Engineer: The target is a glutathione S-transferase, one of the enzymes that attach glutathione to reactive molecules. The chains are:

Target sequence: MTYSLFIGNKRYSSWSMRPWVLLKALEIPFDEKLNLFKPGLRQPDFLAFSPTGKVPCLHDGETSIVVWDSLAICEYIAEQYPAAWPTNAAARAFARSAAAEMHSGFDAIRDECSMNVGLRIELGTPSEALQKDINRFNELFKEGLDKFGGPWLAGDKFTIVDAMTQTSI
Starting binder sequence: QRLVVRVGVLVIRDGNDLYILVFVYADGEGYAATILILPDPSSEERLAFERREVAEAVAKALSKDPDLKVRVEREGDLYYVYVSRR

How does the starting design sit?

Analyst: In the model, three neighboring strands of the binder cover a largely greasy patch. On strand 1, Leu10 meets the target's Ala25, Trp152 and Phe158, while Asp14 pairs with its Lys10 and Lys24. On strand 2, Tyr19 covers Lys10, Met17 and Trp20, and Phe23 covers Pro151 and Trp152. On strand 3, Tyr31 lies against Phe137 and Phe141. All of this, structures and outcomes alike, is computed by a prediction model and untested at the bench.

Engineer: The first candidate has histidine in place of Leu10, methionine in place of Tyr31 and lysine in place of Ile37, at the far end of strand 3. Could these edits cost the binder some of its grip?

Analyst: Yes, the predicted grip loosens, so the starting design stays the template. His10 loses the target's Phe158, and Lys37 loses Arg11. Met31 keeps its neighbors and gains Asn138. The likely problem is lost greasy contact at 10 and 37, though the edits came together.

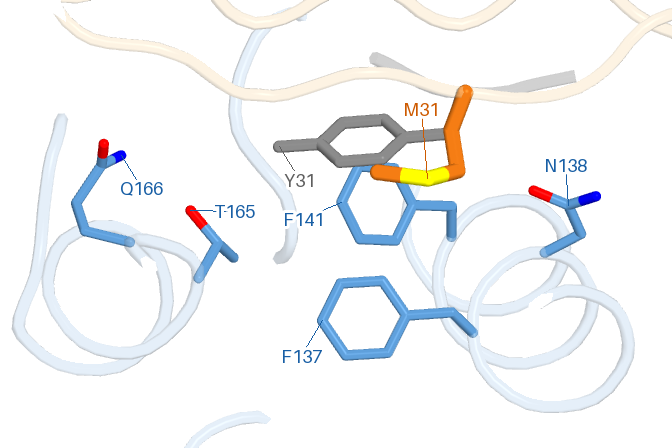
Methionine (orange) in place of Tyr31 (gray), with the target's Phe137, Asn138 and Phe141 in blue. Here and below, any dashes link polar atoms that lie close in one sampled model; the discussion ignores those that don't recur across predictions.

Engineer: Now tyrosine in place of Gly8, on strand 1, leucine in place of Ile12, and threonine in place of Tyr31. Should we expect the binder to improve?

Analyst: No, a decline is predicted, and the template stands. Tyr8 reaches the target's Pro151, which Gly8 only grazed. Leu12 trades Trp20 for Ala25. Thr31 hydrogen-bonds to Asn138 but loses Phe137, perhaps because it is small and has no ring. The whole pose also shifts, so no single edit can be blamed.

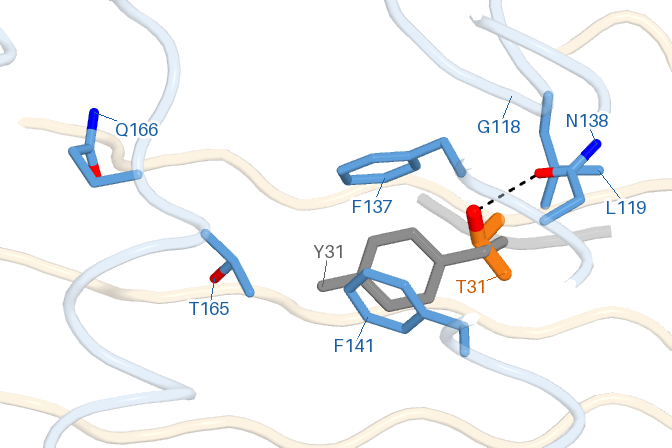
Threonine in place of Tyr31, near the target's Leu119, Phe137, Asn138 and Phe141.

Engineer: Next, serine in place of Gly8, phenylalanine in place of Leu10 and phenylalanine in place of Tyr19. Does this candidate retain, exceed or fall short of the template's binding?

Analyst: It is predicted to fall short, and the template is unchanged. Ser8 gains a hydrogen bond to the backbone of the target's Pro151, and Phe19 touches the same residues as Tyr19 did. Phe10, however, loses Phe158, as His10 did; a rigid ring may suit that spot less well than leucine. Elsewhere, Asp27 loses its salt bridge with Lys142.

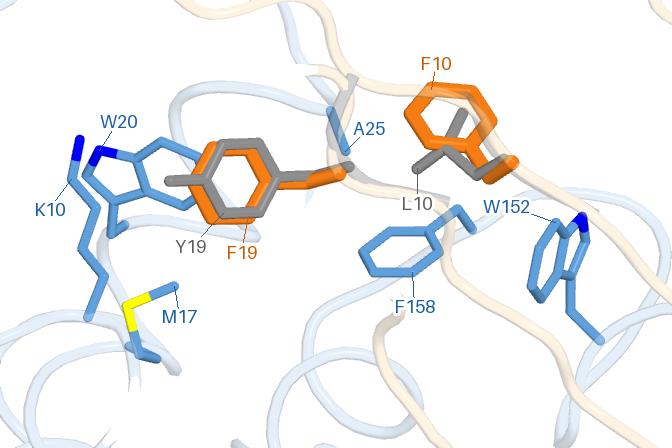
Phenylalanine in place of Leu10 and of Tyr19, near the target's Lys10, Met17, Trp20, Trp152 and Phe158.

Engineer: What about tryptophan in place of Asp14, isoleucine in place of Phe23 and methionine in place of Ile37? Is some grip lost?

Analyst: Yes, the model expects weaker binding, and the template stays. Trp14 gains the target's Phe30 and a hydrogen bond to Glu32, but gives up both lysine salt bridges. Being uncharged, it probably cannot replace that attraction. Ile23 swaps Pro151 for Phe141 and Asp162, and Met37 only brushes Arg11.

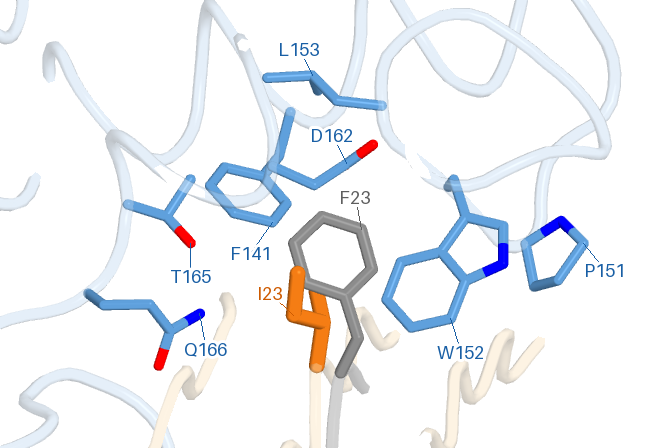
Isoleucine in place of Phe23, near the target's Phe141, Trp152, Asp162 and Thr165.

Engineer: Consider alanine in place of Gly8, glutamine in place of Phe23, and proline in place of Ala48, on strand 4. Would that improve the binder?

Analyst: Yes, an improvement is predicted, and this candidate becomes the template. Ala8 now rests on the target's Pro151 and Trp152. Gln23 keeps Trp152 and adds a hydrogen bond to Thr165, while Pro48 meets Glu122. Asp27 loses its salt bridge with Lys142. A small greasy group at 8 and a polar one at 23 plausibly help, but the three edits are not separated.

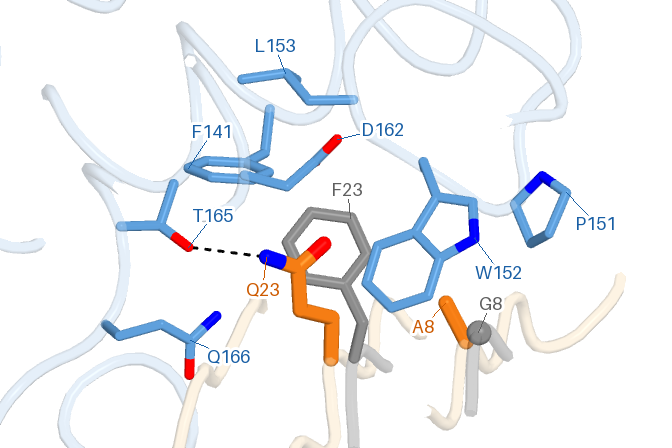
Glutamine in place of Phe23 and alanine in place of Gly8, near the target's Pro151, Trp152 and Thr165.

Engineer: On that new template, take aspartate in place of Tyr19, threonine in place of Ile35, on strand 3, and alanine in place of Pro48. Where does it land?

Analyst: It is predicted to fall short, so none of these edits is kept. Asp19 makes a salt bridge with the target's Lys10 but abandons Met17 and Trp20, probably because it is small and charged where a ring had covered greasy surface. Thr35 gains a hydrogen bond to Gln166 and loses Met17. Ala48 no longer reaches Glu122.

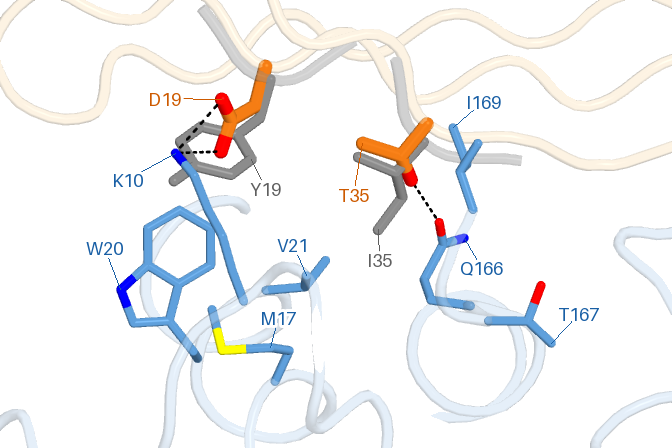
Aspartate in place of Tyr19 and threonine in place of Ile35, near the target's Lys10, Met17, Trp20 and Gln166.

Engineer: Then leucine in place of Ile35, asparagine in place of Arg46 and methionine in place of Phe49, the last two on strand 4. Could they cost some grip?

Analyst: No, the predicted grip stays about the same, and the template is retained. Leu35 loses the target's Met17 and Gln166, and Met49 only skims Leu119. Position 46 touches nothing before or after. Gains elsewhere may offset this: Tyr25 reaches Phe141, and Asp27 regains its salt bridge with Lys142.

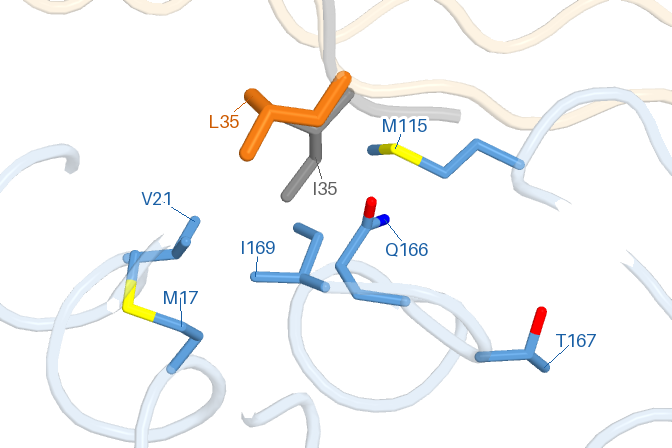
Leucine in place of Ile35, near the target's Met17, Met115, Gln166 and Ile169.

Engineer: If we introduce phenylalanine in place of Ala8, tyrosine in place of Leu10 and glutamate in place of Asp14, is improvement likely?

Analyst: No, a large decline is predicted, and the template holds. Phe8 keeps its neighbors, but Tyr10 retains only the target's Ala25, losing Trp152 and Phe158. Glu14 still pairs with Lys24 but no longer with Lys10, although its charge is the same. Three larger side chains along one strand may be crowding the interface.

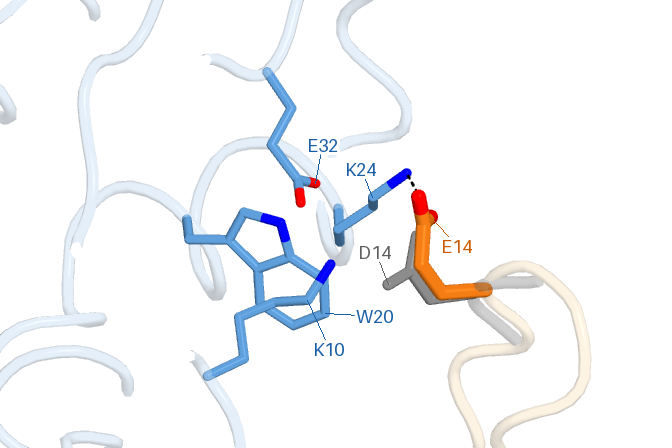
Glutamate in place of Asp14, near the target's Lys10, Trp20, Lys24 and Glu32.

Engineer: Now valine in place of Leu21, on strand 2, aspartate in place of Arg46 and leucine in place of Phe49. Retain, exceed or fall short?

Analyst: It is predicted to exceed the template, and it takes over that role. The contacts at the edited sites don't explain why. Val21 meets the target's Trp152 but gives up Val21, Phe158 and Gln166 on the target; Leu49 barely reaches Leu119, and Asp46 touches nothing. The gains lie nearby: Tyr25 adds Asn138 and Phe141, and Asp27 pairs with Lys142 again.

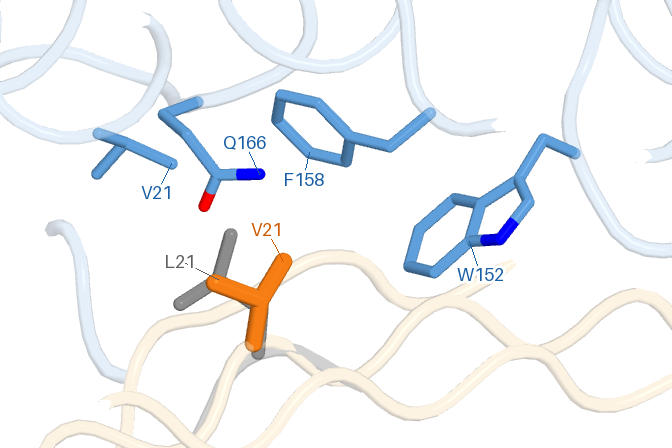
Valine in place of Leu21, near the target's Val21, Trp152, Phe158 and Gln166.

Engineer: With that as the template, try alanine in place of Glu29, phenylalanine in place of Tyr31 and glutamate in place of Asp40, in a loop. Does the grip suffer?

Analyst: No, it is predicted to stay about the same, and the template is kept. Positions 29 and 40 have no steady contact either way. Phe31 still covers the target's Ile134, Phe137, Asn138 and Phe141, though the backbone hydrogen bond to Asn138 disappears. The aromatic ring seems to matter more here than tyrosine's hydroxyl.

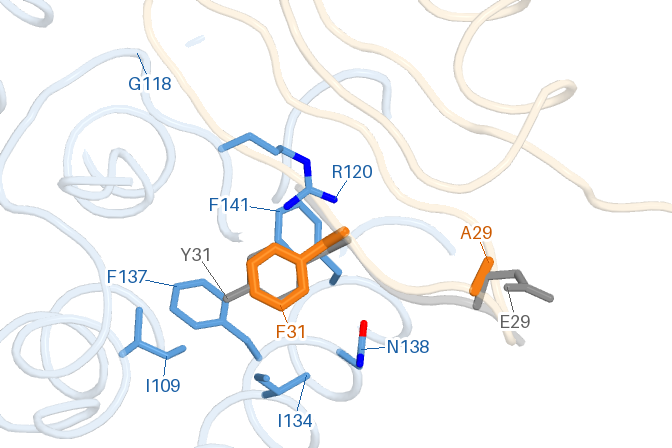
Phenylalanine in place of Tyr31 and alanine in place of Glu29, near the target's Ile134, Phe137, Asn138 and Phe141.

Engineer: And proline in place of Arg13, on strand 1, with glutamine in place of Ala33 and serine in place of Thr34, both on strand 3? Should we expect a gain?

Analyst: No, a decline is predicted, and the template remains. The contacts don't account for it. Gln33 gains hydrogen bonds to the target's Thr165 and touches Gln166. Against that, Ser34 loses only light touches, Pro13 just grazes Lys24, and Asp14 rests less closely on Lys24.

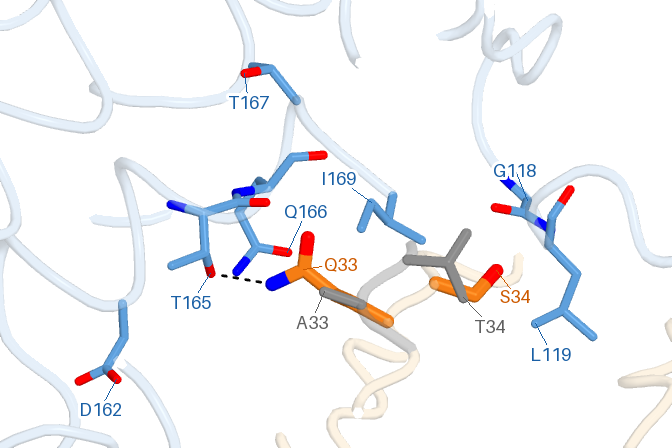
Glutamine in place of Ala33 and serine in place of Thr34, near the target's Thr165 and Gln166.

Engineer: How does a candidate with glutamine in place of Val21, valine in place of Tyr25, on strand 2, and methionine in place of Ile35 compare?

Analyst: It is predicted to fall short, leaving the template as it was. Gln21 gains hydrogen bonds to the target's Thr165, Gln166 and the backbone of Asp162, but loses Trp152. Met35 trades Gln166 for Ile169. Val25 loses Asn138 and Lys142, probably because it is smaller than tyrosine. The new polar contacts evidently don't make up the difference.

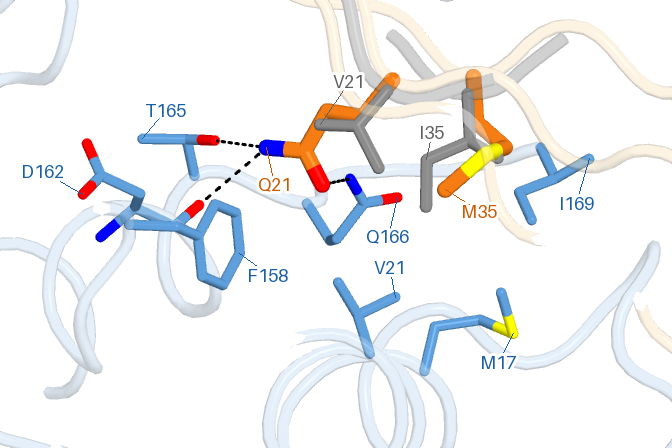
Glutamine in place of Val21 and methionine in place of Ile35, near the target's Phe158, Asp162, Thr165, Gln166 and Ile169.

Engineer: Take leucine in place of Arg6, at the start of strand 1, phenylalanine in place of Tyr19 and valine in place of Pro48. Any loss of grip?

Analyst: Yes, the predicted grip loosens, and the template stays. Leu6 keeps the target's Leu145 but, with no charge, cannot hold the salt bridge to Asp146. Phe19 keeps Trp20 but loses Lys10 and Met17. Val48 no longer grazes Glu122. Tyr25 and Asp27 lose contacts too, so the cause is not isolated.

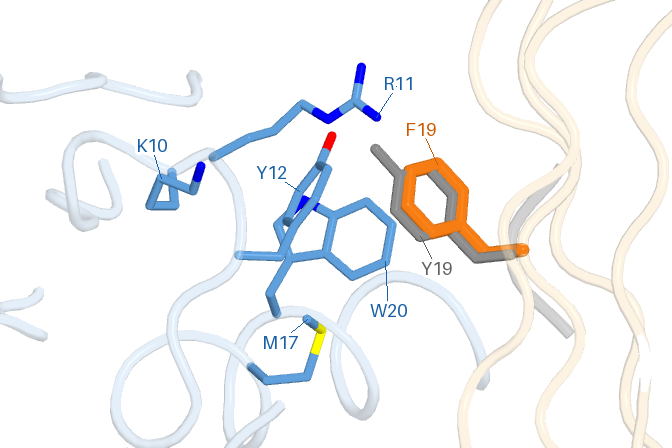
Phenylalanine in place of Tyr19, near the target's Lys10, Met17 and Trp20.

Engineer: Would glutamine in place of Arg6, arginine in place of Tyr25 and glycine in place of Ala32, on strand 3, improve matters?

Analyst: No, weaker binding is expected, and the template is unchanged. Gln6 gains a hydrogen bond to the backbone of the target's Gly149 but loses Leu145 and the salt bridge to Asp146. Arg25 keeps only Leu145, and its positive charge probably sits poorly near Lys142. Gly32 merely skims Leu119.

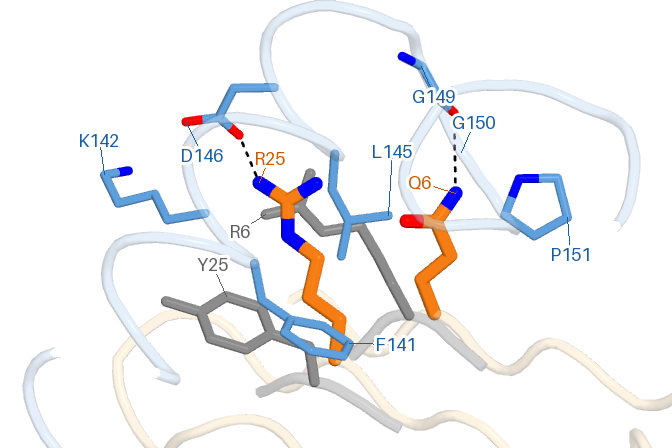
Arginine in place of Tyr25 and glutamine in place of Arg6, near the target's Lys142, Leu145, Asp146 and Gly149.

Engineer: Consider glycine in place of Ala8, tryptophan in place of Tyr19 and arginine in place of Asp40. Does it match the template?

Analyst: It is predicted to fall short, so the template stands. Trp19 touches the same target residues as Tyr19, and Arg40 touches nothing. Gly8 only grazes Pro151 and Trp152, plausibly because it has no side chain to cover them.

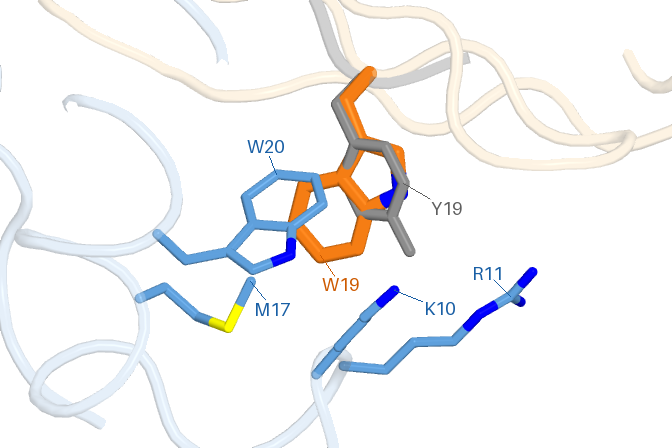
Tryptophan in place of Tyr19, near the target's Lys10, Arg11, Met17 and Trp20.

Engineer: Which design is best overall?

Analyst: The one carrying alanine at 8, valine at 21, glutamine at 23, proline at 48, aspartate at 46 and leucine at 49. It is predicted to bind far better than the starting design, with a confidently modelled interface.

Best binder sequence: QRLVVRVAVLVIRDGNDLYIVVQVYADGEGYAATILILPDPSSEEDLPLERREVAEAVAKALSKDPDLKVRVEREGDLYYVYVSRR

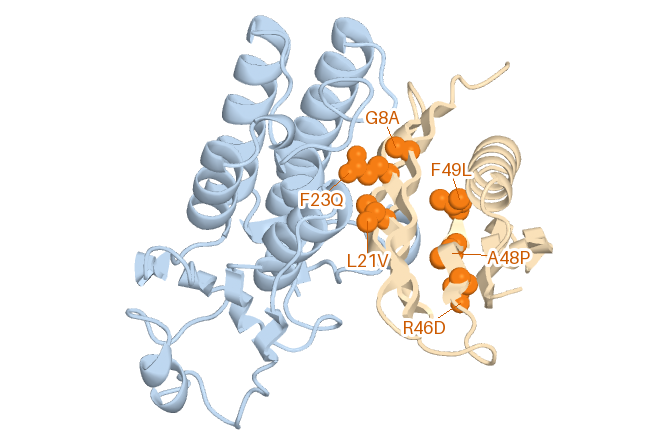
The whole complex, target pale blue and binder pale orange, with the side chains that differ from the start as orange spheres.

Engineer: So what does this target want from a binder?

Analyst: The predictions favor a greasy core with charges at its edges. Next to the target's Pro151 and Trp152, position 8 favors alanine; glycine, serine and the large rings all came in weaker candidates. Position 10 favors leucine, since every ring tried there lost Phe158. Position 14 favors aspartate, facing Lys10 and Lys24, and position 6 favors arginine, facing Asp146.

Tyrosine is favored at 19 and 25, over Trp20 and Phe141 respectively. An aromatic ring suits 31, where phenylalanine does about as well. At 23, glutamine beside Thr165 looks better than phenylalanine or isoleucine, and at 21 valine looks better than leucine or glutamine. Position 35 tolerates leucine, while threonine and methionine came with declines.

What to avoid is extra bulk at 8 and 10, loss of charge at 6 or 14, and new hydrogen bonds bought with greasy contact. Since edits always came in groups, each of these is a leaning, not a proven rule.